Side-chain swaps in a nanobody designed against a Leifsonia DUF2625 family protein

The target was a DUF2625 family protein from Leifsonia, possibly one domain of it: MAGLQLTEWSTLGAIAVHTGGLLLDNRWLRMLGGGAHGLPALAEQNSLESSRSHLVVAFDVLGGQFAIDGGGLGIAAGEVCYWGPDTLAWSGIGVGYSAFLRWALGGGLAEFYGSLRWEGWQEENRVLRMDQGWSLYPPPFAEQGKDANAVSRASVPFGELLGFYADVARQL

The starting binder was a 116-residue nanobody (VHH): QVQLQESGGGLVQAGGSLRLSCVASGRSISGDLNVWFRQAPGKERKFVAAIFRSSTLYAESVKGRFTISRDNAKNTVHLQMNSLKPEDTAVYYCHSYSIPDKEEYWGKGTQVTVSS

This is the structural model for those sequences.
Amino acid sequence: MAGLQLTEWSTLGAIAVHTGGLLLDNRWLRMLGGGAHGLPALAEQNSLESSRSHLVVAFDVLGGQFAIDGGGLGIAAGEVCYWGPDTLAWSGIGVGYSAFLRWALGGGLAEFYGSLRWEGWQEENRVLRMDQGWSLYPPPFAEQGKDANAVSRASVPFGELLGFYADVARQL
Amino acid sequence: QVQLQESGGGLVQAGGSLRLSCVASGRSISGDLNVWFRQAPGKERKFVAAIFRSSTLYAESVKGRFTISRDNAKNTVHLQMNSLKPEDTAVYYCHSYSIPDKEEYWGKGTQVTVSS
């Protein structure tokens, strides 16, 4: 895919031009924008040849990612897909970026993340730094990690969390 | 029967170092997710560090001081602990998870005590 043209007329372009990023749902979802407060800019995150397959638009605190399929994920070009530690695989959410943003702002995250959240997550998440994420163990992809209330949690460097899950996914 | 046996714990002064080892028998752990946990008295067991193939992940509280490694020829996982602090005092547990078999294995733990 050729590089995306981002103008302030598109929803993604408006986020990129007019915000450093958005923190949604008690800082759980980190929407990428022009770059601020420890978040990479959209352009920075997607500056390499990998952006030809998909465009990463958000991270969550568990190391999950939302990306627009550029054709390389093989799911639905132009639509938003999710990759998370629960499945270690891309799956479509069935909408483009504008509808995705409305859904995320409009309360859709509570149902989407229900099984990945634990009692008291809002309070715990308040102290998490932007360069950190939550490691859940047993991990969400493991049979023993499916109940987020029953797992051990640790704050970890976010980059290490992403790299670790990427390596696990490549083995399978 | 798969067994994990930790060793290398003990008493050490703050600022000192210890090297923990976890020897596995009954199966190869080279393809496993290998993890060290620790449990201080009266607290829940907490993640310390993990290694999977060449990737590592550290709890923020130990990053830069602890190093996890694996010696596949000896079927052993190590935890090098430097710049030890009294708050590192705990029983340290070795854990291994087989992703294809969906089976987990735990060692019996080794005590680490850091005096001020």

Numbering runs sequentially along each chain, with no antibody scheme. All structures and binding effects here were computed, and would need experiments to confirm them.

The site combined a helical face (target E160, L161, F164, D167, V168 and Q171), strands carrying Y137 and S152 to P157, and the stretch from P139 to Q144. The nanobody's CDR2 lay against the helix, CDR3 met F141 to Q144, and CDR1 and the framework covered Y137 and the strands. Each candidate was made from the best design so far, called the template, and compared with it.

With F to T at position 52 and Y to F at position 97, binding was likely to be poorer. In CDR2, F52 had covered target F164, V168 and Q171, whereas the smaller threonine kept only F164 and added a hydrogen bond to D167. In CDR3, F97 lay against target F141 and A142 but lacked the hydroxyl for Y97's hydrogen bond to Q144. Either loss could have been responsible, and new bonds from binder S54 and S55 to D167 evidently did not compensate.

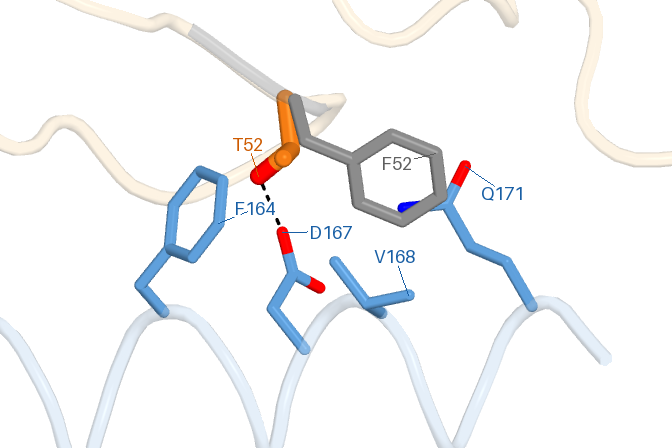
F to T at position 52 near target F164, D167, V168 and Q171, with the old side chain gray, the new one orange and target residues blue. Only one of the repeated predictions is pictured each time, with dashes for its possible hydrogen bonds; some don't hold up in repeat predictions, and the text doesn't count them.

For K to D at position 102, the prediction was weaker binding. This CDR3 lysine had formed a salt bridge with target E143 and a backbone hydrogen bond to Q144. Aspartate lost both and put a negative charge near E143, a plausible penalty in this pose. Binder Y58 and Y97 also lost their hydrogen bonds to the target.

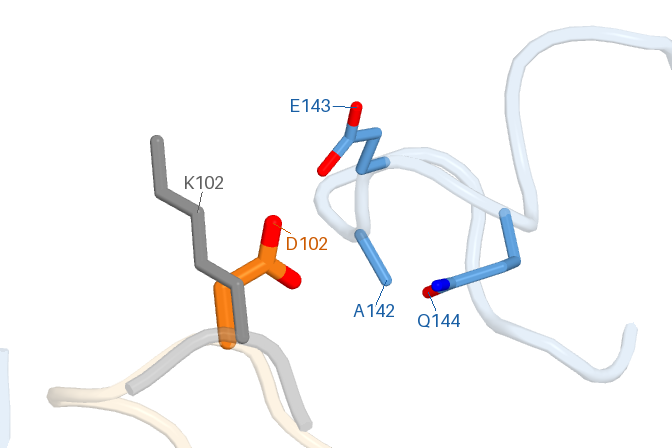
K to D at position 102, with target A142, E143 and Q144.

When V to N at position 35 and Y to W at position 97 went in together, predicted binding fell sharply. V35 in CDR1 had rested on target Y137, which the polar asparagine hardly reached. Tryptophan gave up Q144 for F141. Binder E104 and W106 picked up Y137, but L33 lost it, and backbone bonds to target S152 and E160 disappeared. Neither swap could be blamed alone.

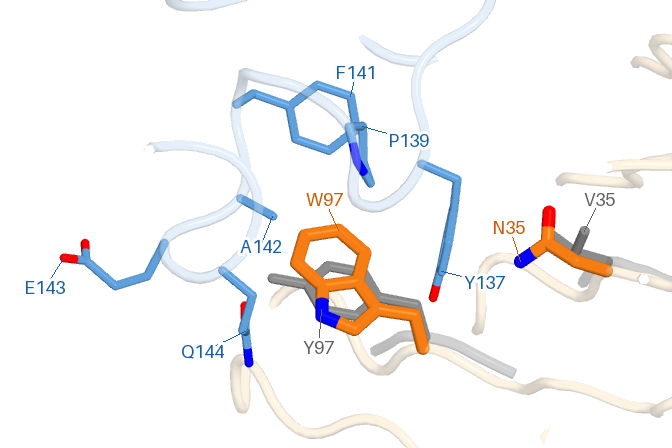
Y to W at position 97 and V to N at position 35, with target Y137 and P139, and F141 to Q144.

With S to E at position 54, binding was likely to be comparable. This CDR2 serine had no steady target contact and glutamate only grazed D167, so there was probably little to gain or lose. The template kept serine.

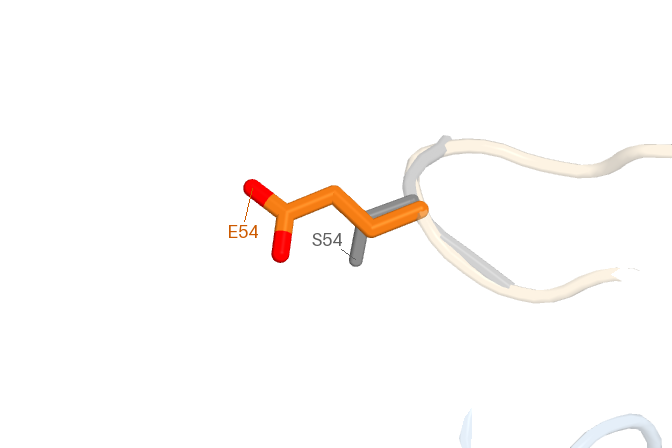
S to E at position 54, with no target residue close enough to be drawn.

The call for S to N at position 55 was much weaker predicted binding. S55 in CDR2 had sat against target F164 and D167, hydrogen bonding to the latter. With asparagine, the complex could not be modelled reliably. A larger side chain may have crowded the helix, but no contacts were available to check that.

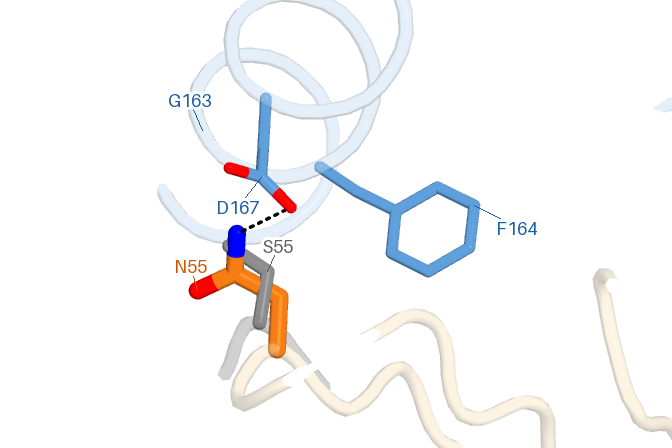
S to N at position 55, with target G163, F164 and D167.

When V to L at position 35 was introduced, modelled binding weakened. Both side chains touched target Y137, so the extra carbon brought no new partner. The backbone bond from binder Y58 to target E160 was lost, but the local contacts did not explain the result.

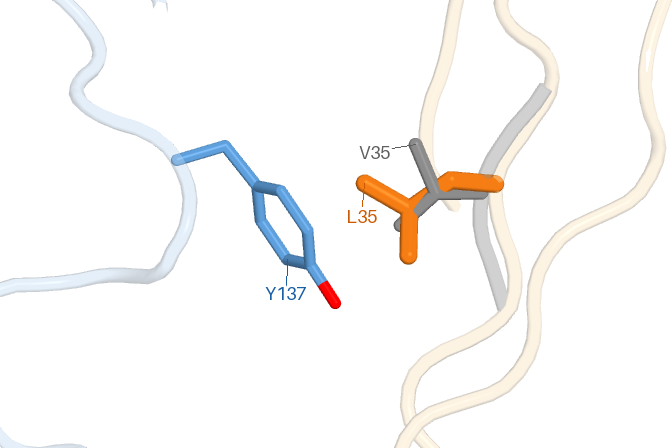
V to L at position 35, with target Y137.

With L to F at position 57 and K to L at position 102, binding was likely to be far poorer. L57 in CDR2 had nestled among target V156, E160, L161 and F164, while K102 had paired with E143. No trustworthy pose emerged. The ring may have been too bulky, though the removal of the lysine could also have contributed.

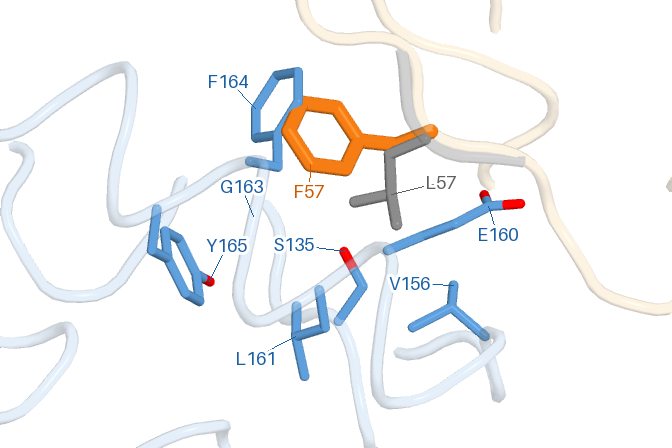
L to F at position 57, laid onto the earlier design's pose, with target residues including V156, E160, L161 and F164.

For S to T at position 55, the prediction was weaker binding. Threonine kept serine's contacts with target F164 and D167, including the hydrogen bond, while binder Y58 again lost its bond to E160. Taken with the asparagine result, this suggested little room for anything larger than serine.

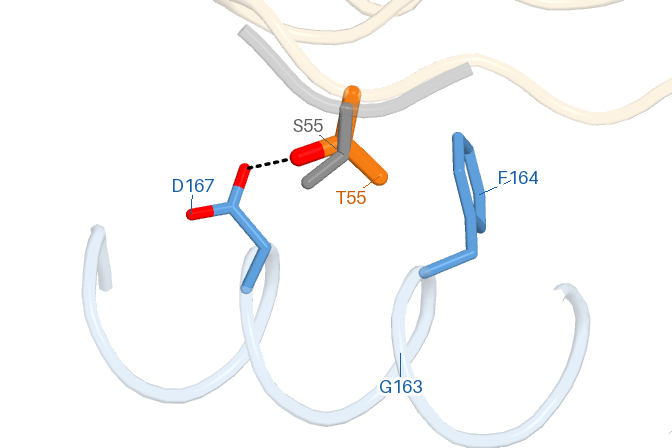
S to T at position 55, with target G163, F164 and D167.

When L to F at position 33 and S to A at position 55 were introduced, predicted binding improved. L33 in CDR1 had touched target Y137, P139 and F164. Phenylalanine left P139 but added F141 and V168, plausibly filling this largely aromatic patch better. Alanine stayed on F164 without the bond to D167. CDR2 also resettled: F52 left F164 and reached L172, and R53 and S54 gained hydrogen bonds to target Q171. This comparison could not divide the credit, and both swaps entered the template.

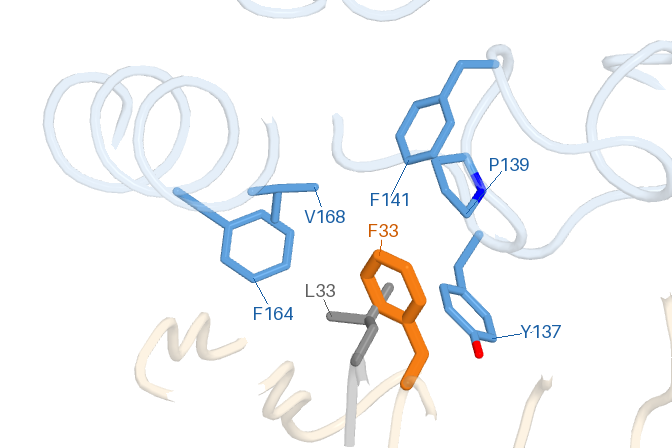
L to F at position 33, with target Y137, P139, F141, F164 and V168.

With K to D at position 102 made on this new template, binding was likely to be better. Here the lysine touched target E143 without a salt bridge, so there was less to lose than before. Aspartate lay against E143 and Q144 and hydrogen bonded to Q144, while binder Y97 lost its own bond there and I99 gained target A142. The worth of this swap apparently depended on the surrounding pose. D102 was carried forward.

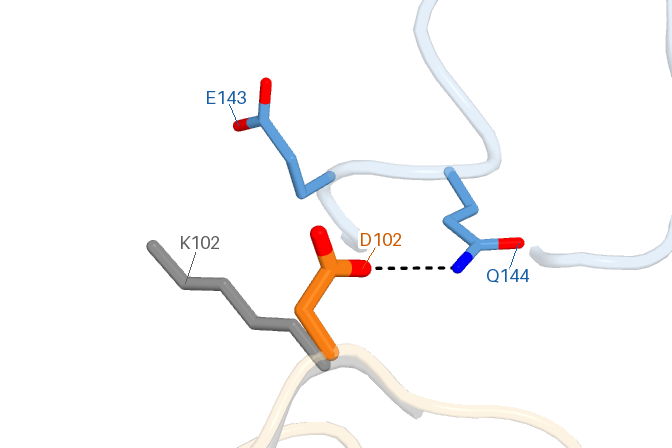
K to D at position 102, with target E143 and Q144.

The call for F back to L at position 33 was much weaker predicted binding. Leucine reached only target Y137 and P139, giving up F141, F164 and V168. Binder S54 also lost its backbone bond to Q171, and I99 left A142. This single swap showed that the ring mattered in this template, probably by bridging the target's loop and helix.

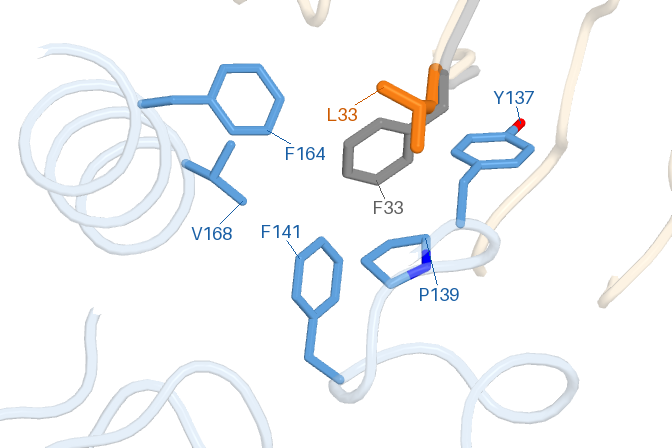
F to L at position 33, with target Y137, P139, F141, F164 and V168.

When Y to R at position 58 was introduced, modelled binding improved. By then this CDR2 tyrosine only brushed target V156 and P157. Arginine made both a backbone hydrogen bond and a salt bridge with target E160, displacing framework K63 as its partner. That double attachment seemingly outweighed the lost lysine pairing, and R58 joined the template.

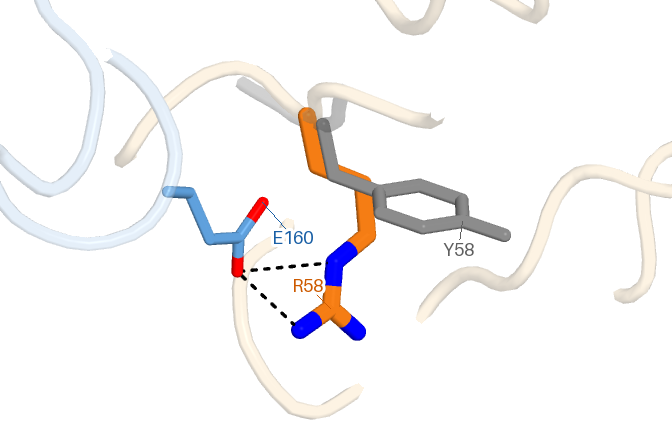
Y to R at position 58, with target E160.

With Y to Q at position 97, binding was likely to be poorer. Tyrosine had still rested on target A142 and Q144, whereas glutamine made only glancing contact with Y137 and Q144. Binder D102 shifted from E143 toward Q144. The ring's packing therefore seemed useful even without its hydrogen bond.

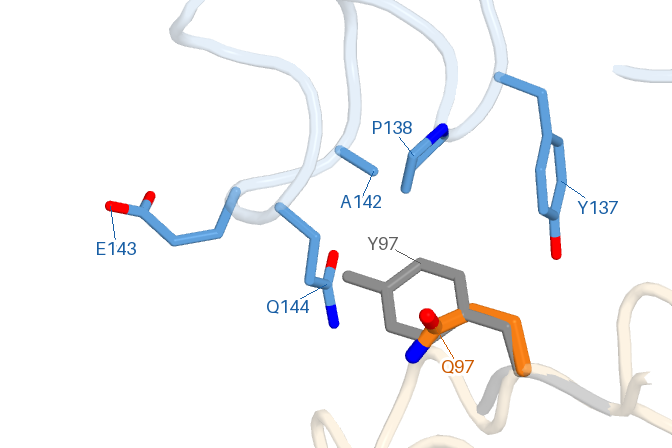
Y to Q at position 97, with target Y137, P138, A142, E143 and Q144.

For L to T at position 57, the prediction was a large drop in binding. Threonine kept target F164 but lost V156, E160 and L161. The shorter, more polar side chain presumably left this mostly hydrophobic recess underfilled.

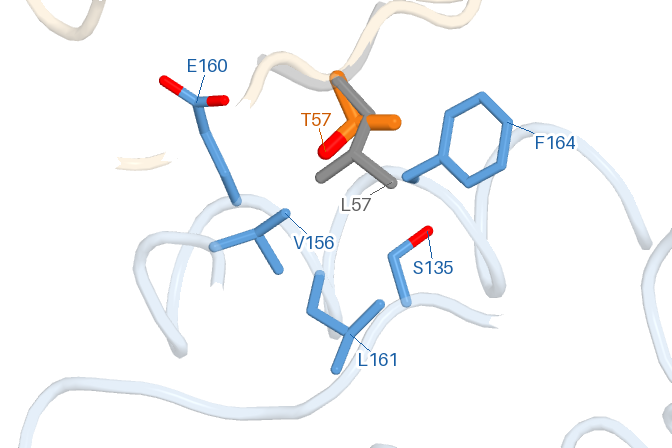
L to T at position 57, with target S135, V156, E160, L161 and F164.

When D to L at position 102 was introduced, predicted binding weakened. Leucine could not replace the hydrogen bond to target Q144 and scarcely met either it or E143, and binder I99 lost A142. This polar edge appeared to need a polar partner.

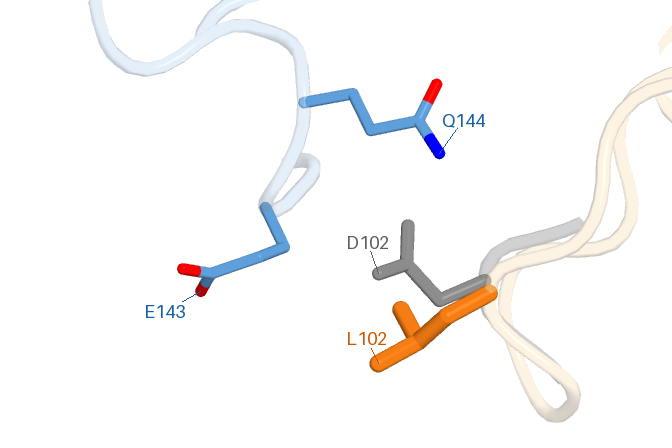
D to L at position 102, with target E143 and Q144.

With R to K at position 53 and A to D at position 55, binding was likely to be far poorer. In CDR2, lysine still touched target Q171 but lost arginine's hydrogen bond to its backbone, and S54 lost both its bonds to Q171. Aspartate kept alanine's neighbors, F164 and D167, but set a like charge beside D167. Repulsion and lost bonds could both have contributed.

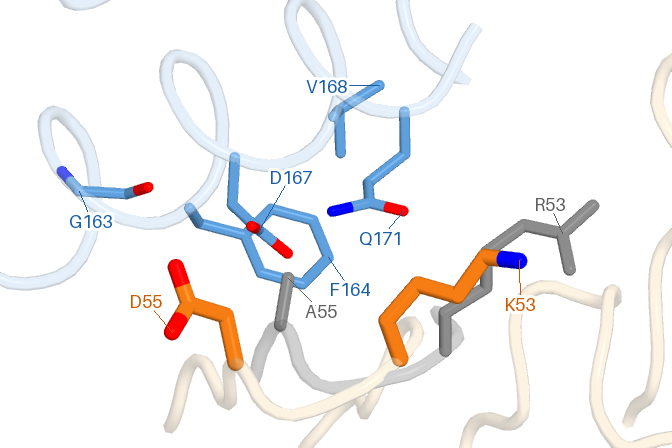
A to D at position 55 and R to K at position 53, with target G163, F164, D167, V168 and Q171.

The best design carried L to F at position 33, S to A at position 55, Y to R at position 58 and K to D at position 102. It was predicted to bind far better than the start, with a confidently modelled interface. Its sequence was: QVQLQESGGGLVQAGGSLRLSCVASGRSISGDFNVWFRQAPGKERKFVAAIFRSATLRAESVKGRFTISRDNAKNTVHLQMNSLKPEDTAVYYCHSYSIPDDEEYWGKGTQVTVSS

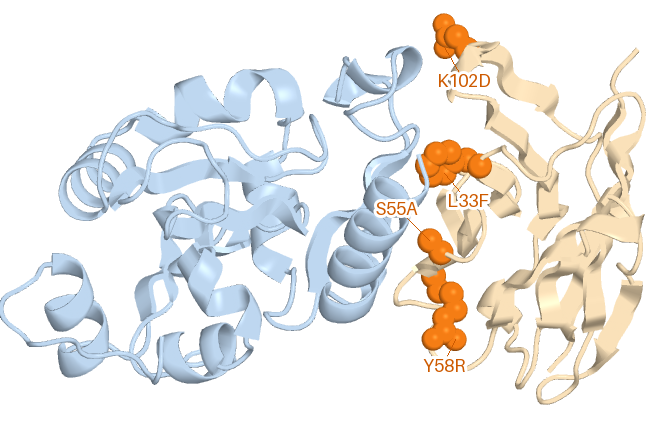
The final complex, with the target pale blue, the binder pale orange and side chains that differ from the start as orange spheres.

For this target, the predictions favored a hydrophobic core: an aromatic ring at binder position 33 spanning target Y137, F141, F164 and V168, leucine at 57 between strand and helix, valine at 35 on Y137, and tyrosine at 97 against A142 and Q144. Around it they favored a very small residue at 55, arginine at 58 for target E160, and a polar residue at 102, with aspartate preferred only after positions 33 and 55 had changed. The best model also held target Q171 through binder F52, R53 and S54, and Y137 through H95, with framework E60 bonded to R129 and S155, though these roles were not individually established. The predictions argued against shrinking 33 or 57, enlarging 35 or 55, and putting a hydrophobic residue at 102, and less certainly against an acid beside target D167.